The starting design is a 94-residue minibinder that sits against the protein component of ribonuclease P from Bacillota, mainly through its helices 1, 3 and 4. All structures and binding effects described here are model predictions, not experimental findings.

Target sequence: MKYLRIKKKKDFTRILRVGKRAHAQSLTIVWAPSDQTRFAVCVGKKYGKSVVRNRLKRLLREAFRSNAECLSIPCSVLLIPRAAKEYSYAAFARDVGKIFKREKLTAGHDEKPVGGECGVSPEVSEKEGV

Starting binder sequence: QDNEELPGKEVTAEKRRGKFGIELIITVGGRKVDGSLIYELLQGEKSEKELDKIFQSLFEEFKKVNTVKEINEVADNFVLKNLSPDFIRSVFDQ

A model of the two together, with the target as the first chain:
């Protein structure tokens, strides 16, 4: 449970005004640093009827959840899908991950795997020369 | 700084097709405001005729501001006034 939903209208309008936009093939993400990680999916009427919109929301929430554990800083995130004939969880999940890495919102996965999972290993071992 | 006076009072808008959709840049007294995301969100909610009306009203409000803080206040109010209740619920309910 490392993230919440966006609940305040002021938080939403602030992100729209000051957030950084990052584009990928399947969606745009708008993000800003915050005190706690929060997210929302932006699925309005242009995406189709209620059944389609509800499925799209579920796919986007799961794509965010799949990537949220790798976030290294708290941030507020809007997920804005590109309108399409079909929607793919795999495409959304890949693109969210690409954006998070490109925007440097994740701990470096390029770090050597030395007891750490998401970037720098803060507790590697005792120092002998102490 | 947000209380800084704007260097002028003109309001202009430039709209063009970009790689990821319509790009809209509004200049308010020399300060640029990126309206592209707000325009994109409203395109799915409102007809083109409605968009023309509400953006005209926005431009008239921008002519009345004197500071960057006021630009931000006008922009935030415009977003909240013009997104549908269904859209707002979609963001905040789930």
């Amino acid at each position: 449970m490392k993230y919440l939903r966006i609940k305040k209208k002021k938080d939403f309008t602030r992100i729209l005004r000051v957030g950084k936009r990052a584009h990928a093939q399947s969606l745009t993400i708008v993000w800003a640093p915050s005190d706690q990680t929060r997210f929302a999916v932006c699925v309005g009427k242009k995406y189709g009827k209620s059944v389609v919109r509800n499925r799209l929301k579920r796919l986007l929430r799961e794509a965010f959840r799949s990537n949220a554990e790798c976030l290294s800083i708290p941030c507020s995130v809007l997920l804005i899908p590109r309108a399409a004939k079909e929607y793919s969880y795999a495409a959304f999940a890949r693109d969210v991950g690409k954006i998070f890495k490109r925007e440097k919102l994740t701990a470096g996965h390029d770090e050597k795997p030395v007891g750490g999972e998401c970037g720098v290993s803060p507790e590697v071992s005792e120092k002998e020369g102490v | 700084q947000d209380n800084e006076e704007l260097p002028g009072k003109e309001v202009t808008a430039e709209k063009r097709r970009g790689k990821f959709g319509i790009e809209l840049i509004i200049t308010v007294g020399g300060r640029k405001v990126d309206g592209s995301l707000i325009y994109e969100l409203l395109q799915g909610e409102k007809s083109e005729k409605e968009l023309d009306k509400i953006f005209q009203s926005l431009f008239e409000e921008f002519k009345k501001v004197n500071t960057v803080k006021e630009i931000n206040e006008v922009a935030d109010n415009f977003v909240l006034k013009n997104l549908s209740p269904d859209f707002i619920r979609s963001v905040f309910d789930q």

On binder helix 1, L37 and L41 meet target L16, with L37 also reaching target V30 and I80. Helix 3 lays V79 and L80 along the target helix bearing K9, T13 and L16. On helix 4, V91 and F92 cover target F12, and F87 lies against target C42 and G44. Binder D34 and D76 form salt bridges with target R21 and R17, respectively. Each step mutates the working design, meaning the best binder so far, and is judged against it.

In step 1, V79E and L80P are predicted to make a poorer binder, and neither is kept. On helix 3, V79 rests against target T13 and L16, whereas glutamate only grazes target L16 and R17. Proline gives up the leucine's contacts with target K9 and T13. Either a charge beside a nonpolar surface or a proline within a helix could be responsible.

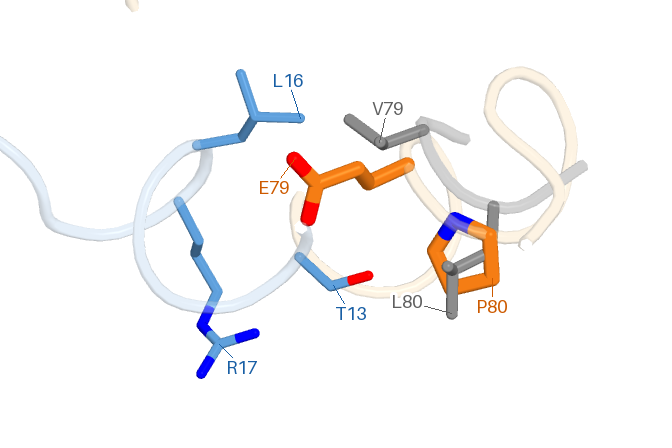
V79E and L80P near target T13, L16 and R17, with the old binder laid onto the new pose; old side chains are gray, new ones orange and target residues blue. In every panel, a dashed line is a polar contact in that particular model; a bond that most other predictions lack is treated as absent in the text.

Carrying V91L in step 2, the binder is expected to bind worse than the working design, so valine stays. This helix 4 position trades its contact with target F12 for a hydrogen bond between its backbone and that of target V43, while binder S90 loses its own bond to that residue. Leucine may fit the surface beside target F12 less well than a β-branched side chain does.

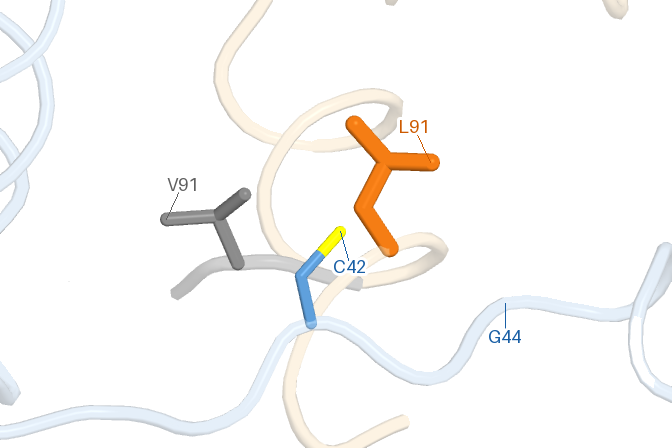
V91L beside target C42 and G44.

Step 3 combines E45Y and F92W, and predicted affinity decreases sharply, so both are dropped. On helix 1, E45 brushes target G44 and K45, while tyrosine finds no lasting partner. On helix 4, F92 spreads across target I6, K7, K8, K9 and F12, of which tryptophan retains only K7 and K9. The larger ring may fit poorly, although its effect cannot be separated from the loss of an acid near a target lysine.

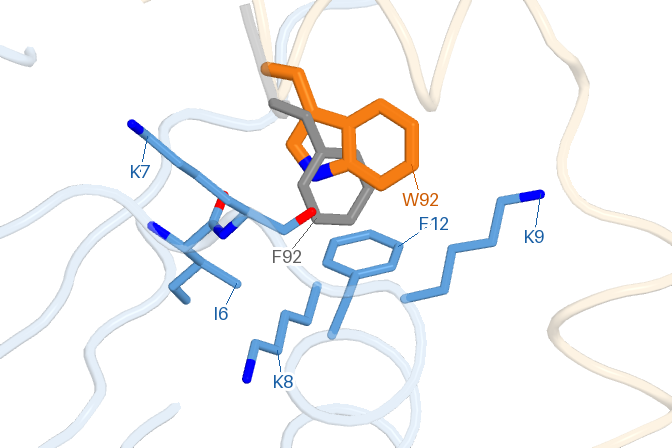
F92W with target I6, K7, K8, K9 and F12.

When E40S and F92V are introduced in step 4, modelled binding improves, and both enter the working design. On helix 1, serine lies at the fringe of target K46, as glutamate does. Valine at 92 keeps target K7, K8 and K9 but releases I6 and F12, and binder I88 now settles against target K9 and F12. The smaller side chain may let helix 4 seat differently, but neither mutation is tested alone.

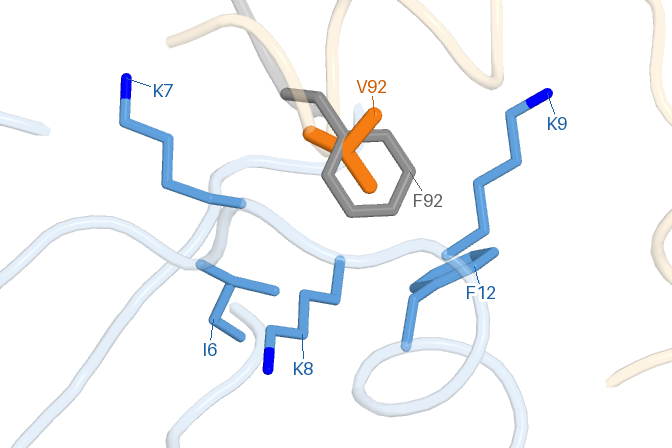
F92V with target I6, K7, K8, K9 and F12.

For L37W with F87Q in step 5, computed binding is lower, and the pair is set aside. Tryptophan on helix 1 keeps target L16 and V30, leaves R21, and adds F12, I15, L78 and I80. Glutamine on helix 4 loses the phenylalanine's hold on target F12, C42, V43 and G44. The binder shifts, and its D76 salt bridge to target R17 breaks. Broader contact at one position evidently does not guarantee a better interface overall.

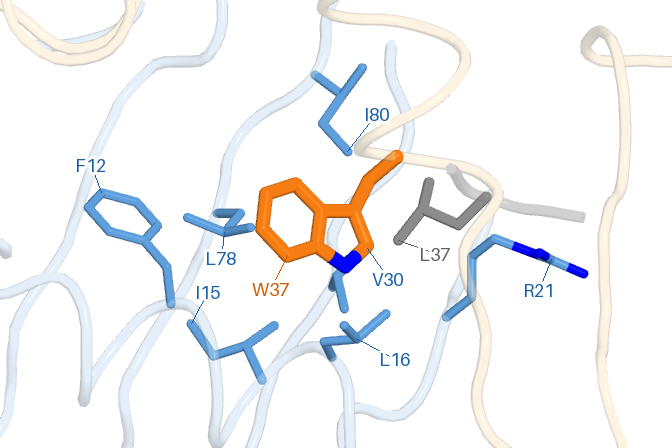
L37W among target F12, I15, L16, R21, V30, L78 and I80.

For V92Q in step 6, the model expects binding to fall, and valine is retained. Valine lies along target K7, K8 and K9, whereas glutamine instead hydrogen bonds to the backbone of target K7. Lysines have long hydrocarbon stems, so this charged stretch plausibly suits a compact nonpolar partner better than a flexible amide.

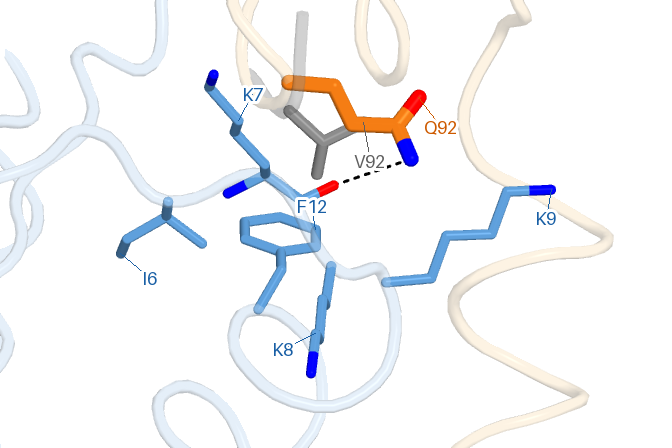
V92Q with target I6, K7, K8, K9 and F12.

In step 7, I88W is predicted to make a better binder and is carried forward. Both side chains contact target K9 and F12 from helix 4, but the indole probably covers more of the lysine stem and phenyl ring. Elsewhere, binder S40 gains a backbone hydrogen bond to target K46 and binder V91 reaches target A40, while binder L83 eases away from target F12.

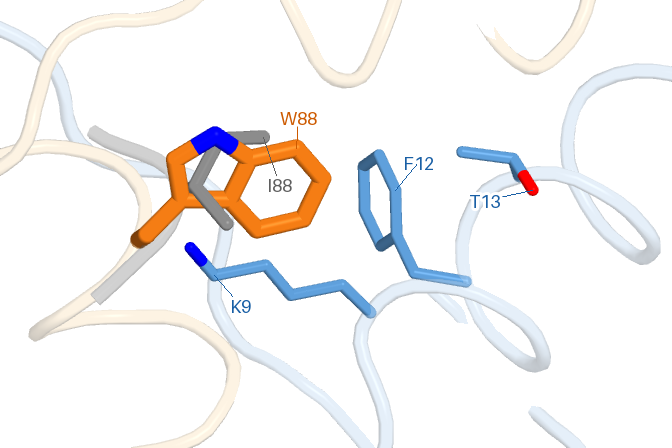
I88W beside target K9, F12 and T13.

Carrying I38F and L80Y in step 8, the binder is modelled to bind worse, and neither is adopted. Phenylalanine on helix 1 firms up a marginal contact with target L16. Tyrosine on helix 3 keeps target K9 and bonds to the backbone of target K10, but both it and binder D76 lose target T13. Uncovering that threonine may cost more than the new contacts return.

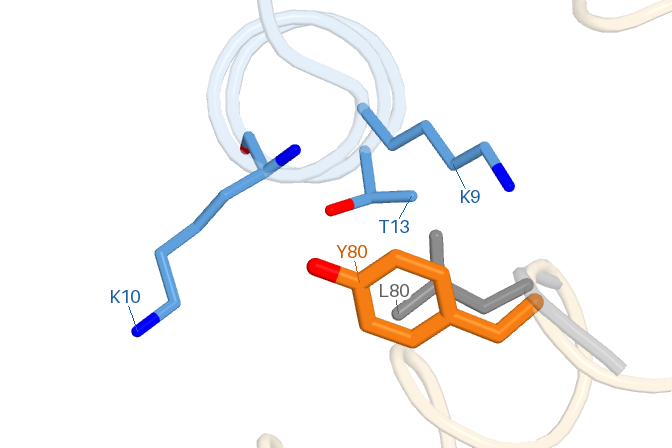
L80Y beside target K9, K10 and T13.

Step 9 tests D34A, and predicted affinity drops far below that of the working design, which keeps its aspartate. D34, on strand 3, forms a salt bridge with target R21, whereas alanine makes no stable contact. With little else changing, this single mutation points to the charge pair as an anchor of the interface.

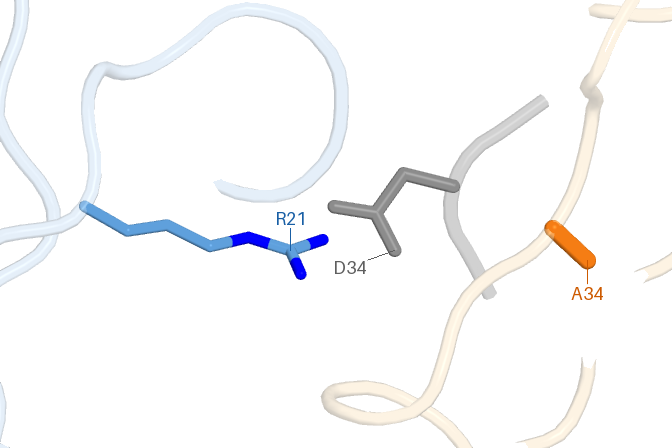
D34A opposite target R21.

When W88M is introduced in step 10, predicted binding declines, so tryptophan remains. Methionine still meets target K9 and F12, but binder E45 loses a hydrogen bond to the backbone of target K45, and binder V91 leaves target A40. Together with the isoleucine comparison, this suggests that a broad, rigid ring serves here better than an aliphatic chain.

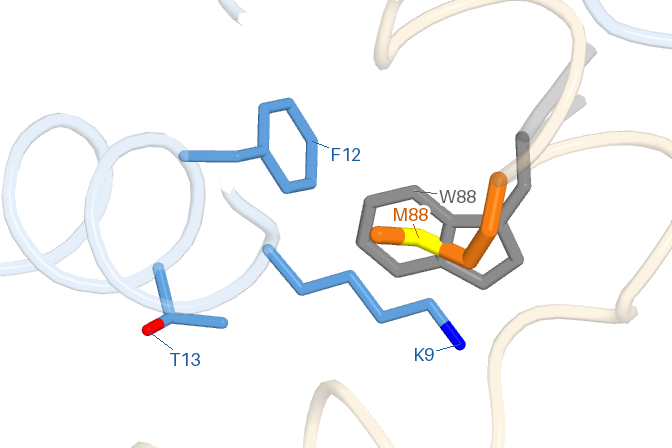
W88M beside target K9, F12 and T13.

For L37Q with L83A in step 11, modelled binding is lower, and both are discarded. Glutamine preserves the leucine's contacts with target L16 and R21, while alanine, in the loop before helix 4, removes only a faint contact with target F12. These changes explain little, though placing an amide against a nonpolar patch may carry a desolvation cost.

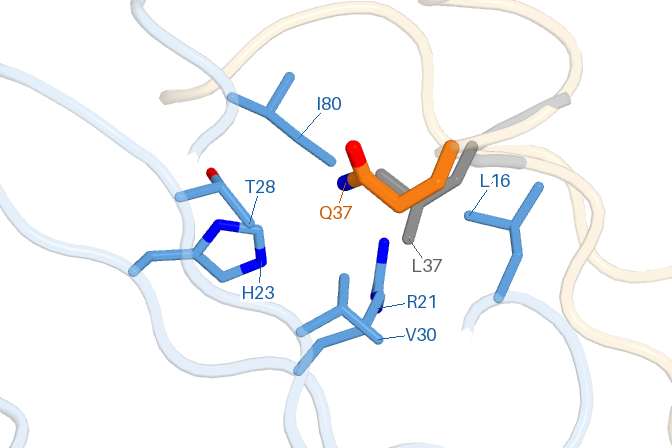
L37Q among target L16, R21, H23, T28, V30 and I80.

For L37Y in step 12, the model expects binding to fall, and the working design is unchanged. Tyrosine keeps target R21 but exchanges target L16 for the more polar H23 and T28. Binder L41 and V79 also lose target L16, suggesting that the long ring disturbs the nonpolar cluster around that residue.

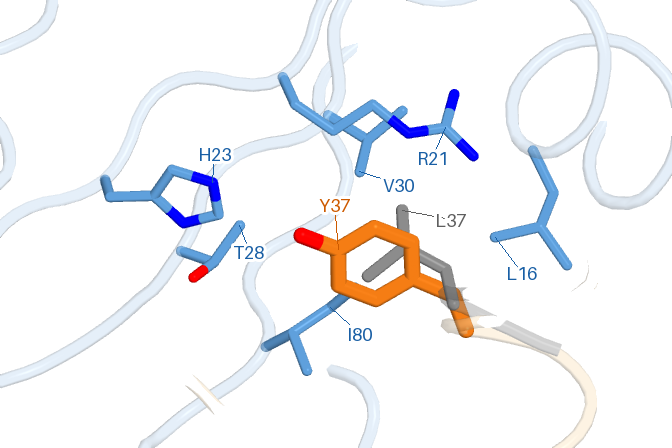
L37Y among target L16, R21, H23, T28, V30 and I80.

In step 13, L41R and G44K are predicted to make a far poorer binder and are not kept. Beforehand, on helix 1, L41 lies against target F12 and L16, and G44 sits just within reach of target K46. The mutant cannot be placed reliably on the target, so its contacts are unknown. A charge in the nonpolar patch and repulsion from a lysine-rich surface are both plausible causes.

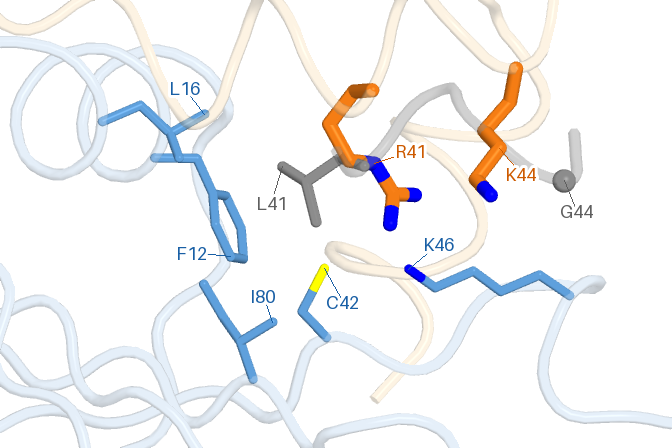
L41R and G44K with target F12, L16, C42, K46 and I80.

Carrying G44D in step 14, the binder is expected to bind much like the working design, and glycine stays. Aspartate turns the glancing contact with target K46 into a salt bridge. However, binder S40 and E45 lose their hydrogen bonds to target K46 and K45, and binder F87 leaves target C42, so gains and losses may cancel.

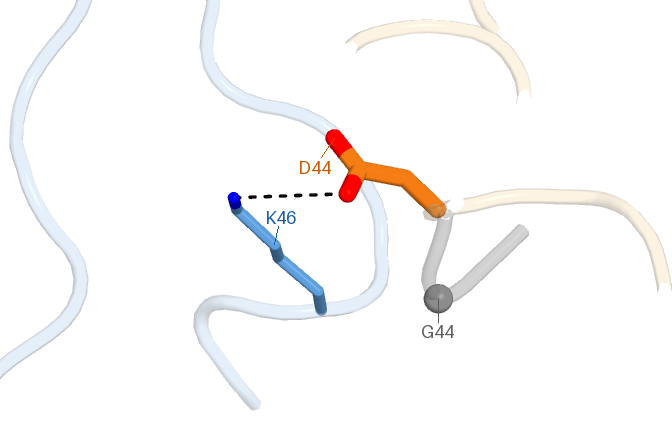
G44D next to target K46.

Step 15 pairs F87W with V91I, and computed affinity roughly matches that of the working design, so neither is taken up. Both helix 4 positions keep target F12. Contact with target C42 passes from binder position 87 to 91, which lets go of target A40. The pair appears to cover much the same surface in a different arrangement.

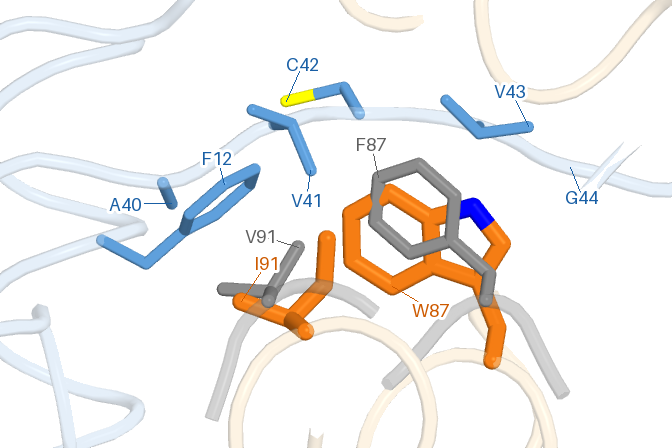
F87W and V91I with target F12 and A40 through G44.

When D93N is introduced in step 16, predicted binding holds about steady, and aspartate is left in place. In the binder's terminal loop, D93 only skims target R5, and asparagine has no persistent contact. Although binder Q94 gains a backbone hydrogen bond to that arginine, the charge at 93 seems to matter little.

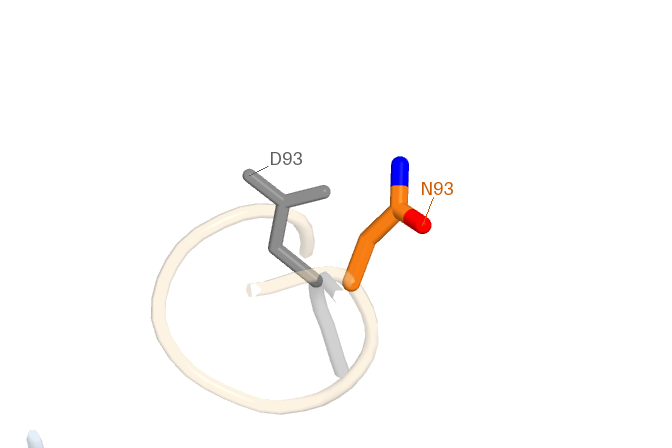
D93N, with no target residue near enough to be drawn.

For L37I in step 17, modelled binding is higher, and isoleucine joins the working design. It keeps the leucine's contacts with target L16 and R21 and also reaches V30 and I80 on the target's strands. Binder S90 gains a hydrogen bond to target K57, although some contacts lapse, including that of binder L41 with target L16. Since the two side chains are isomers, the benefit probably comes from shape.

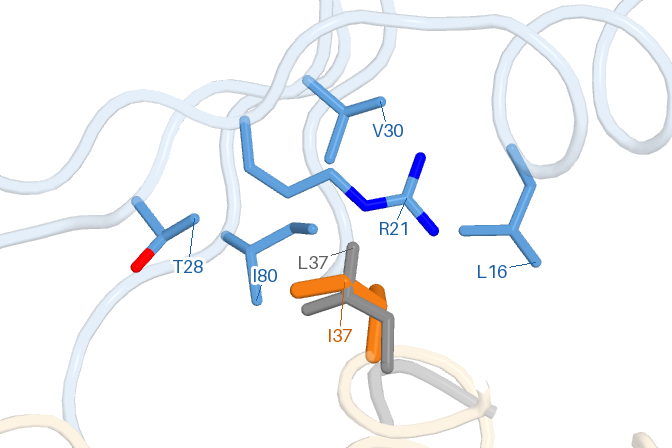
L37I among target L16, R21, T28, V30 and I80.

For D34Q with D86Y in step 18, the model expects binding to fall steeply, and both aspartates are retained. Glutamine gives up the salt bridge with target R21 for contact with target R17 and a hydrogen bond to the backbone of target G19. Tyrosine on helix 4 replaces a salt bridge with target K45 by a hydrogen bond to target R53. Neutral contacts seem poor substitutes for these charge pairs, consistent with D34A, though the share due to D86Y is unresolved.

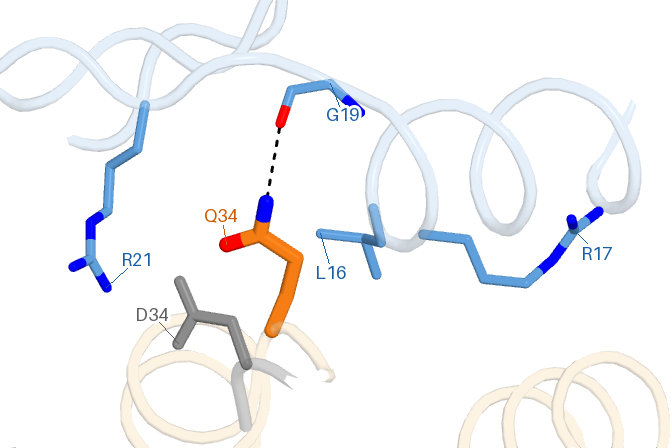
D34Q near target L16, R17, G19 and R21.

The best design overall carries L37I, E40S, I88W and F92V. It is predicted to bind far better than the starting design, and its interface is modelled with confidence.

Final binder sequence: QDNEELPGKEVTAEKRRGKFGIELIITVGGRKVDGSIIYSLLQGEKSEKELDKIFQSLFEEFKKVNTVKEINEVADNFVLKNLSPDFWRSVVDQ

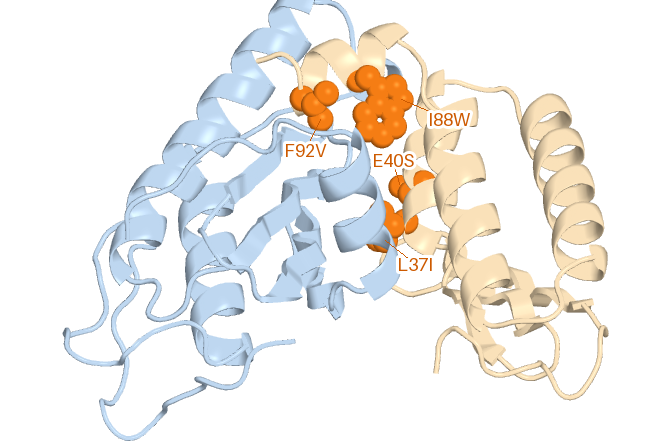
The whole final complex, with the target pale blue, the binder pale orange and the side chains that differ from the start as orange spheres.

The predictions favor a binder that covers target F12, T13 and L16 with well-fitted nonpolar side chains and meets the surrounding basic residues with acids. Single mutations give the clearest support to an aspartate at binder position 34 facing target R21, an isoleucine at 37 reaching target V30 and I80, a tryptophan at 88 over target K9 and F12, and compact nonpolar residues such as valine at 91 and 92. Paired mutations suggest, less directly, keeping binder L41, V79, L80 and F87 nonpolar and D86 acidic. Variants with aromatic or polar residues at 37, added positive charge on helix 1, or less coverage of target T13 all fare worse in the models, and a new hydrogen bond or salt bridge is no assurance of better predicted binding when it displaces existing contacts.